Editing a minibinder against an actinomycete RHIM domain-containing protein

The target, a RHIM domain-containing protein from Actinomycetes or one domain of it: MEPVTLIVAALAAGASAGVTDTVSQGVKDAYTGLKALVLRRVKDQPAGEVAVAEHEKNHEVWSAPLAKTLTTAGADTDPQVLAAAQRLLQLTDPDGARAGTYTVNIAAGGDRSVAAHTIHGGVRTGDTRP

The starting minibinder, 83 residues long: SKEEIKKIEKKIKQLQKLGDELTRAYRRIMRKMRRRRDDDDDDDDGDEDFLEWIKEQLRIIRNQIKVLKKQYDREKKEAEEKD

The two are predicted to dock like this:
């Protein structure tokens, strides 16, 4: 999947988890950490802060404009953001993470780093391939 | 039927609420851009694309509400005419 898609999926999972009674502190902390990294990247865009806040309220409507904002801000090439997104998805959907659902294609940013970066953050979840 | 009318009213309310959220987001972005812009809408393509997306969603919502209001009127008329 594209890196920006990973980030948006992680943000959606974190926002969705926050409405359940059983959400773990680990999930809350991971979501807060990811959101802080994302906000740092988009804070200089008037739309960026709005996109994050509105997506938290209604991720189904706002995921597409959030993805554009993240790409414009370069959040989708930030290893810290991607690692935080992976961590959150491992906590909220561990079966999907083990199945390689959240494998990221970073080859657009590097030469042979696809094999090394495709499973960045996901290396700890096993040897998954798209 | 009364159940169908109630479902239509609920959907109209949900769409109106979403439209209000989109309008507030649009205003918030415009306010933030006002602080930064001397060259208007063309100097920042990301913000302009976002605003256009909001306008498109509002147009879609208005059309959906229009369709639902016609459906509501038809259901009310049918109920009255059967009596």

The site is mostly helical and runs from target Asp44 to Thr72. It mixes nonpolar residues (Pro46, Ala47, Val50, Val61, Trp62, Pro65) with charged ones (Glu49, Glu54, Lys57, Lys68). Nothing here has been measured: every structure and outcome is a model's prediction.

Every edit is to the binder. Each mutant is made from, and compared with, the incumbent, the best design so far, and its edits are kept only if it takes over. The first incumbent is the starting design, which the model cannot place on the target with confidence.

What does Glu21→Phe/Asp47→Glu do?

Prediction: The mutant underperforms in silico. It puts an aromatic ring on the first helix and lengthens an acid on the second, but neither design docks reliably, so contacts cannot explain the drop.

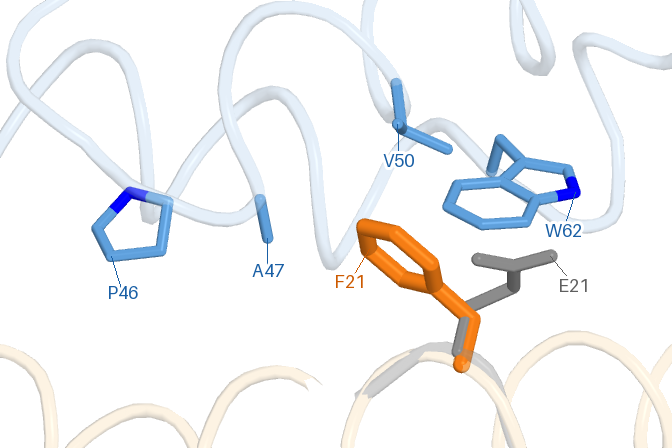
Glu21→Phe with target Pro46, Ala47, Val50 and Trp62; close-ups show the old side chain in gray, the new in orange and target residues in blue. Here and below, any dashes link polar atoms that lie close in one sampled model; some don't hold up in repeat predictions, and the text doesn't count them.

How does Arg74→Glu fare?

Prediction: It performs about the same in silico. Reversing this charge on the second helix leaves the binder's placement uncertain.

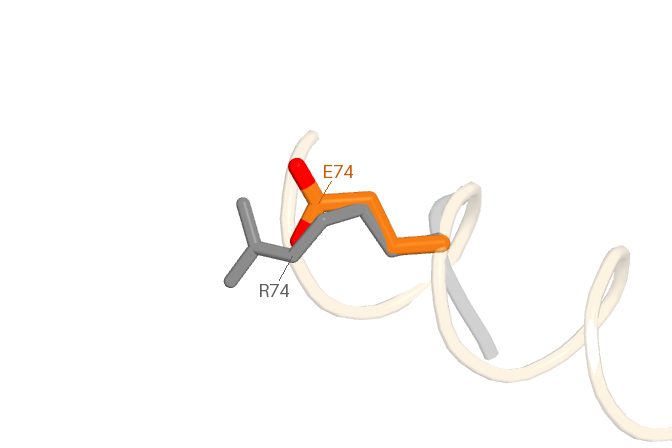
Arg74→Glu, with no target residue close enough to draw.

What about Asn63→Glu?

Prediction: The mutant is about as likely to bind, by the model. An acid replaces an amide on the second helix, and there is still no dependable pose.

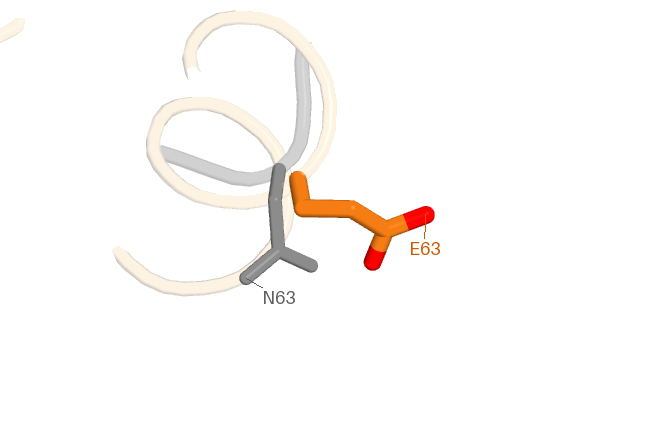
Asn63→Glu, with no target residue within drawing range.

What follows from Ile29→Leu/Phe50→Met?

Prediction: This is a far better predicted binder, and it becomes the incumbent. A defined interface appears. Leu29, on the first helix, rests against target Pro46, Ala47 and Val50, while Met50, on the second, meets target Ala47, Val50, Trp62 and Pro65. Leucine branches farther from the backbone than isoleucine, and methionine bends where phenylalanine is rigid, so the pair may fit this nonpolar patch more easily. Neither edit can be credited alone.

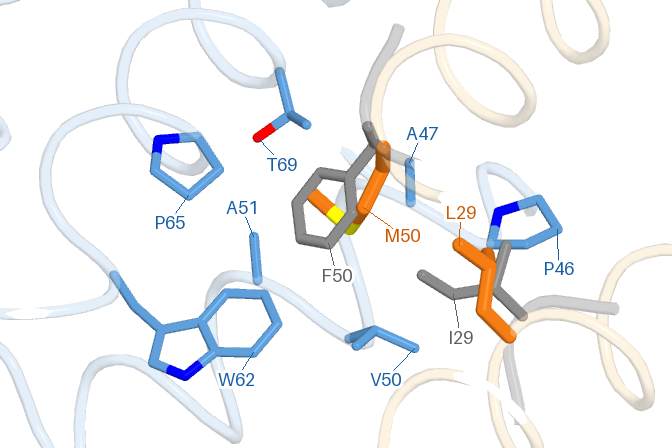
Phe50→Met and Ile29→Leu with target Pro46, Ala47, Val50, Ala51, Trp62, Pro65 and Thr69.

How does Leu29→Ala/Asp49→Leu compare?

Prediction: The mutant is far less likely to bind, by the model, and its pose becomes uncertain. Alanine is probably too short to cover target Pro46, Ala47 and Val50 as Leu29 does. Leucine at 49, on the second helix, cannot keep the aspartate's salt bridge to target Lys68. Either loss could contribute.

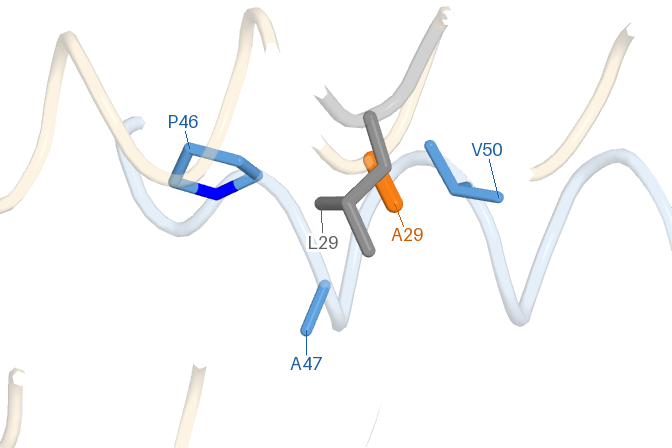
Leu29→Ala with target Pro46, Ala47 and Val50.

What is the effect of Lys11→Arg?

Prediction: Predicted binding is essentially unchanged. This first-helix position keeps its positive charge, and neither side chain makes lasting contact with the target.

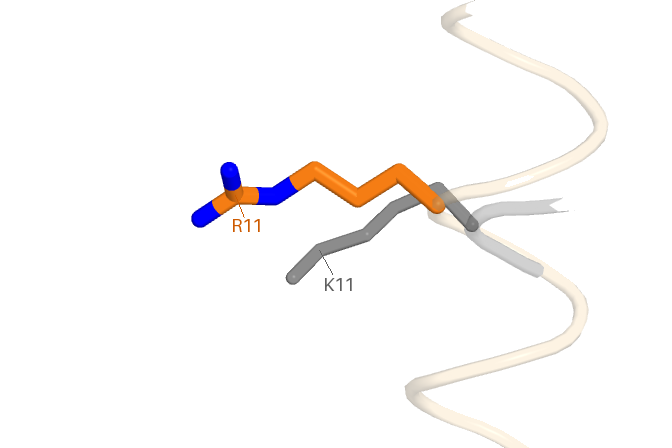
Lys11→Arg, with no target residue near enough to show.

What happens with Trp53→Val?

Prediction: The mutant is predicted to bind far more weakly. From the second helix, Trp53 lies against target Val61, Trp62 and Pro65; with valine, the model no longer settles on a pose. The broad indole ring seems to anchor the binder, covering a surface that valine cannot span.

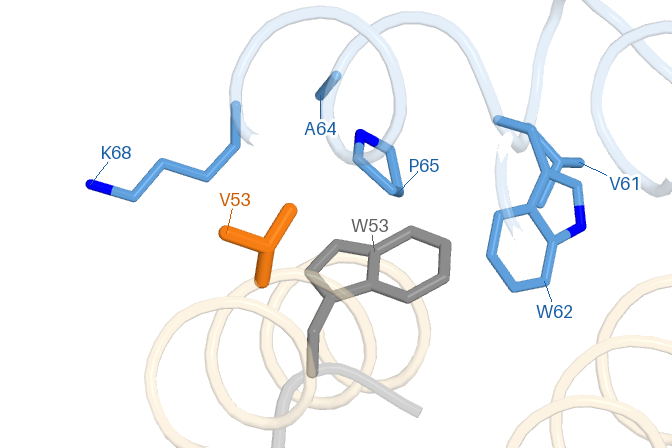
Trp53→Val with target Val61, Trp62, Ala64, Pro65 and Lys68.

Where does Leu29→Val/Asp49→Tyr land?

Prediction: It is a poorer predicted binder. Val29 keeps target Val50 but loses Pro46 and Ala47. Tyr49 trades the salt bridge for packing against target Pro65 and Lys68. Reduced reach at 29 is a plausible cause, although the paired edit leaves that open.

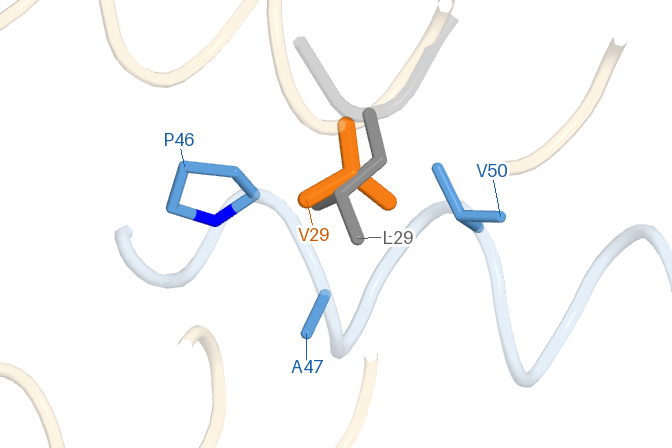
Leu29→Val with target Pro46, Ala47 and Val50.

What does the model make of Ala25→Leu?

Prediction: The mutant underperforms in silico by a wide margin. Ala25, on the first helix, fits against target Glu54 and Trp62, whereas the leucine version has no reliable placement. There is probably too little room here for a larger side chain.

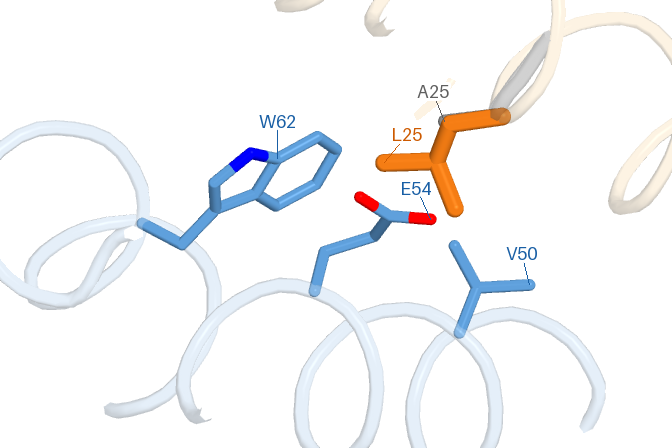
Ala25→Leu with target Val50, Glu54 and Trp62.

How does Asp43→Glu do?

Prediction: It is a comparable predicted binder. The edit lengthens an acid on the second helix, and neither version engages the target consistently.

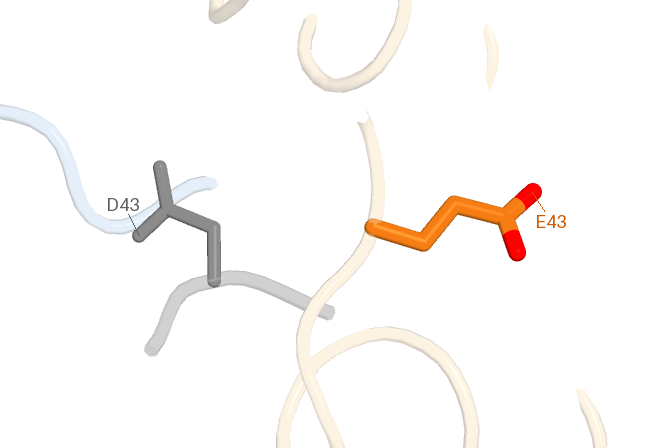
Asp43→Glu, with no target residue close enough to draw.

What comes of Asp39→Arg/Asp49→Phe?

Prediction: The mutant roughly ties the incumbent in silico. Loop position 39 has no stable target contact either way. Phe49 gives up the salt bridge and leans on target Pro65 and Lys68, much as tyrosine does. The bridge therefore looks replaceable, which points toward position 29 as the trouble in the Ala29 and Val29 mutants.

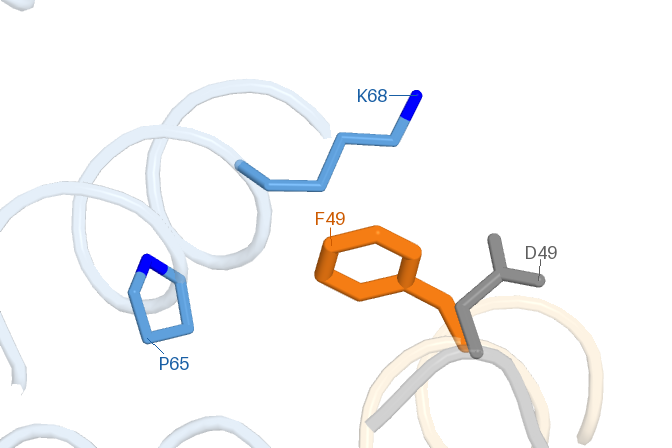
Asp49→Phe with target Pro65 and Lys68.

What about Leu18→Ala/Ala25→Gly?

Prediction: This mutant is a much poorer predicted binder. Ala18 only grazes target Val61, which Leu18 packs against. Gly25 gives up alanine's fit against target Glu54 and Trp62, merely brushing them and Val50. Binder Glu21 gains packing and a hydrogen bond with target Asn58, and binder Leu22 reaches target Val61, but these do not compensate. Both edits strip nonpolar surface from the first helix, and glycine may also loosen it.

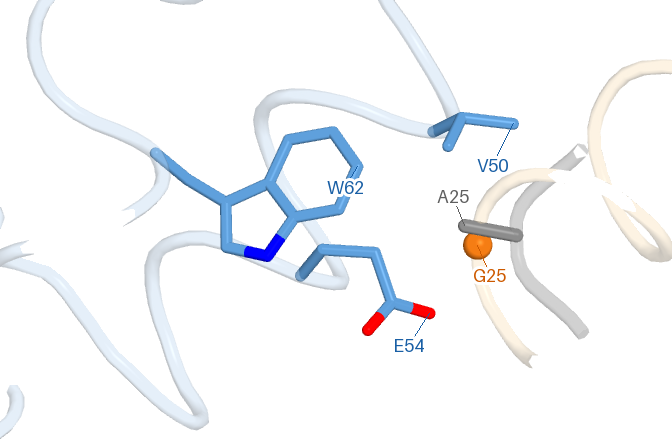
Ala25→Gly with target Val50, Glu54 and Trp62.

What is the outcome for Lys32→Leu?

Prediction: It is predicted to bind about as tightly. Lys32, on the first helix, lies along target Pro46 and Val50 and forms a salt bridge with Glu49; leucine retains only Pro46. Binder Arg28 also loses its bridge to target Glu54, along with an unfavorable approach to Lys57. These charge pairs seem to add little overall.

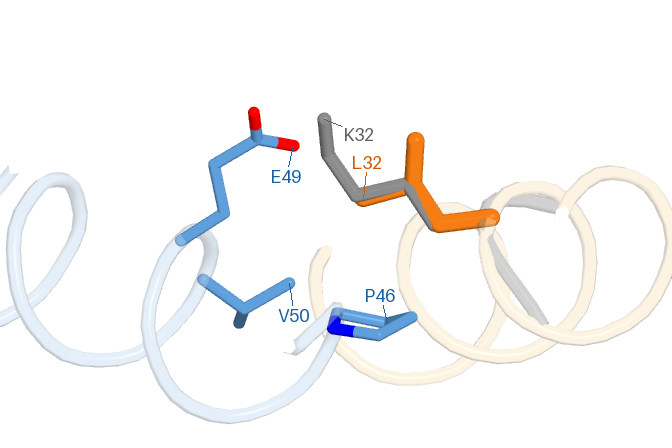
Lys32→Leu with target Pro46, Glu49 and Val50.

How does Leu18→Met/Arg36→Ser fare?

Prediction: By the model, it is less likely to bind. Met18 still packs against target Val61. Ser36, on the first helix, keeps target Pro46 but loses arginine's contact with Asp44. That lost reach may explain the decline, though methionine could also fit less well.

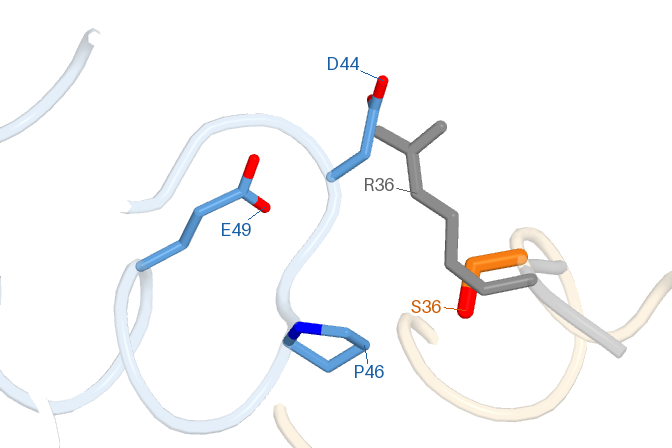
Arg36→Ser with target Asp44, Pro46 and Glu49.

What does Glu21→Leu do?

Prediction: The mutant is predicted to bind more weakly. Glutamate skims target Asn58 and leucine skims Glu54, contacts too faint to explain the result. A greasy side chain may be ill suited to this polar edge.

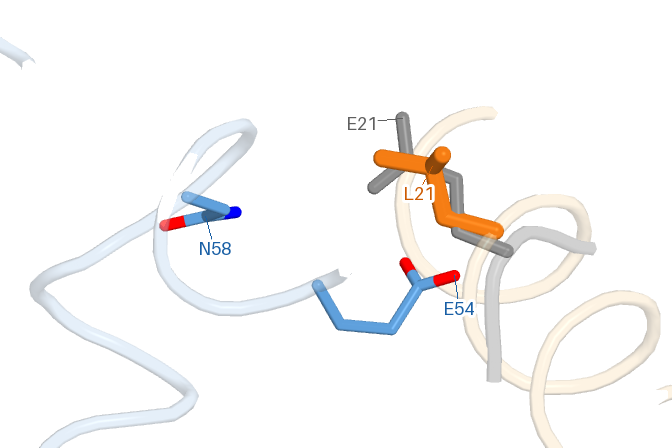
Glu21→Leu with target Glu54 and Asn58.

How does Leu22→Ile/Lys32→Glu compare?

Prediction: It underperforms in silico. On the first helix, Leu22 sits against target Trp62, which isoleucine hardly reaches. Glu32 keeps target Pro46, loses Val50 and turns attraction to Glu49 into likely repulsion. Binder Arg28 again parts from target Glu54 and Lys57. Since Leu32 is tolerated, the charge clash or the looser packing at 22 is a likelier cause than the missing bridges.

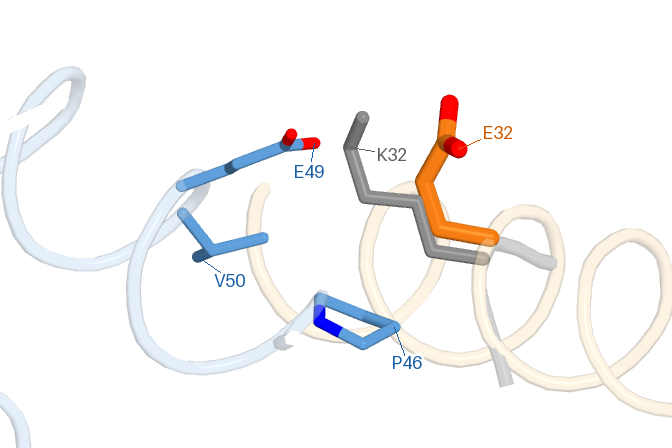
Lys32→Glu with target Pro46, Glu49 and Val50.

What follows from Lys32→Arg/Asp47→Gln?

Prediction: The result is a poorer predicted binder. Arg32 retains target Pro46 and the Glu49 bridge but loses Val50. Gln47 preserves the aspartate's packing on target Pro46 and its hydrogen bond to the backbone of target Ala47, and now packs against that alanine too. These modest changes do not account for the drop.

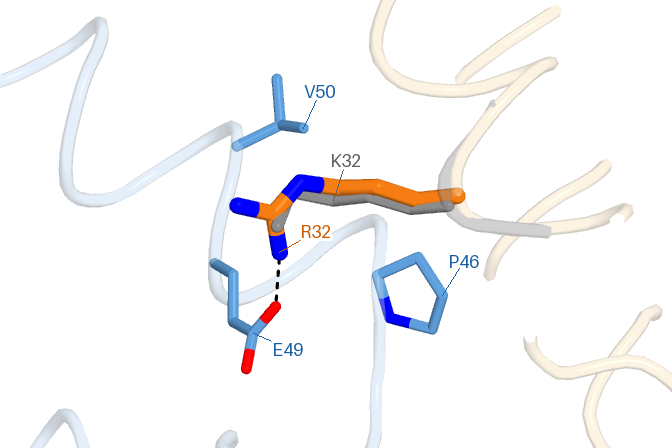
Lys32→Arg with target Pro46, Glu49 and Val50.

What happens with Gly46→Leu?

Prediction: The mutant outperforms the incumbent in silico and replaces it. Glycine, on the second helix, scarcely meets target Ala47, while leucine packs against target Ala47, Lys68, Thr69 and Thr72. It probably fills vacant space among their methyl and methylene groups, and may also steady the helix.

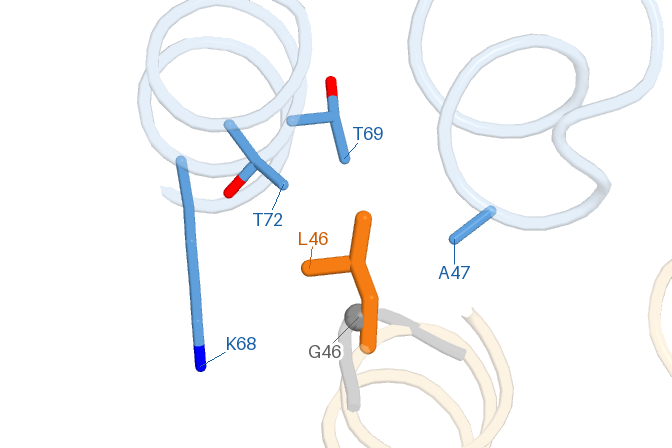
Gly46→Leu with target Ala47, Lys68, Thr69 and Thr72.

What is the effect of Gln71→Trp?

Prediction: The mutant is neither more nor less likely to bind, by the model. Like the glutamine, the large ring finds no regular target partner from this part of the second helix.

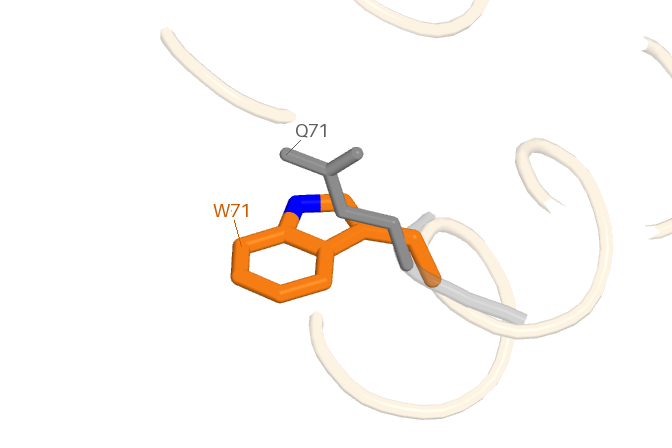
Gln71→Trp, with no target residue within drawing range.

The best design carries Ile29→Leu/Gly46→Leu/Phe50→Met. It is a far better predicted binder than the start, with a confidently modelled interface.

Its sequence: SKEEIKKIEKKIKQLQKLGDELTRAYRRLMRKMRRRRDDDDDDDDLDEDMLEWIKEQLRIIRNQIKVLKKQYDREKKEAEEKD

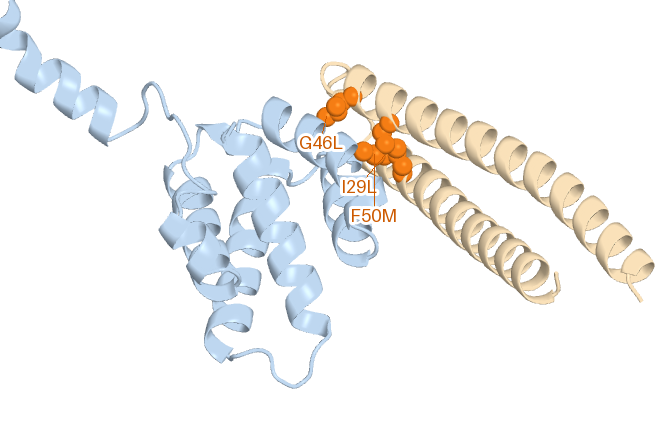
The final complex, with the target pale blue, the binder pale orange and side chains that differ from the start as orange spheres.

What does this target want from a binder?

The predictions favor two helices presenting well-fitted nonpolar side chains. They favor a broad ring at binder position 53, tryptophan here, over target Val61, Trp62 and Pro65, and the pairing of Leu29 with Met50 around target Val50. Leucine at 46 extends the packing to target Thr69 and Thr72, while 25 suits a small alanine. Binder Leu18 covers target Val61, and binder Leu22 and Ile54 meet target Trp62, though none is tested alone.

At the rim, the model favors keeping binder Glu21, as well as Arg36 and Asp47, which hydrogen-bond to the target backbone in the final design. Salt bridges appear less important, since leucine is tolerated at 32 and phenylalanine at 49. The predictions argue against bulk at 25 and valine at 53 and, on the evidence of paired edits, against shortening 29, trimming 18 and 25 together, or placing an acid at 32 beside target Glu49. The edits tried away from the interface make little predicted difference.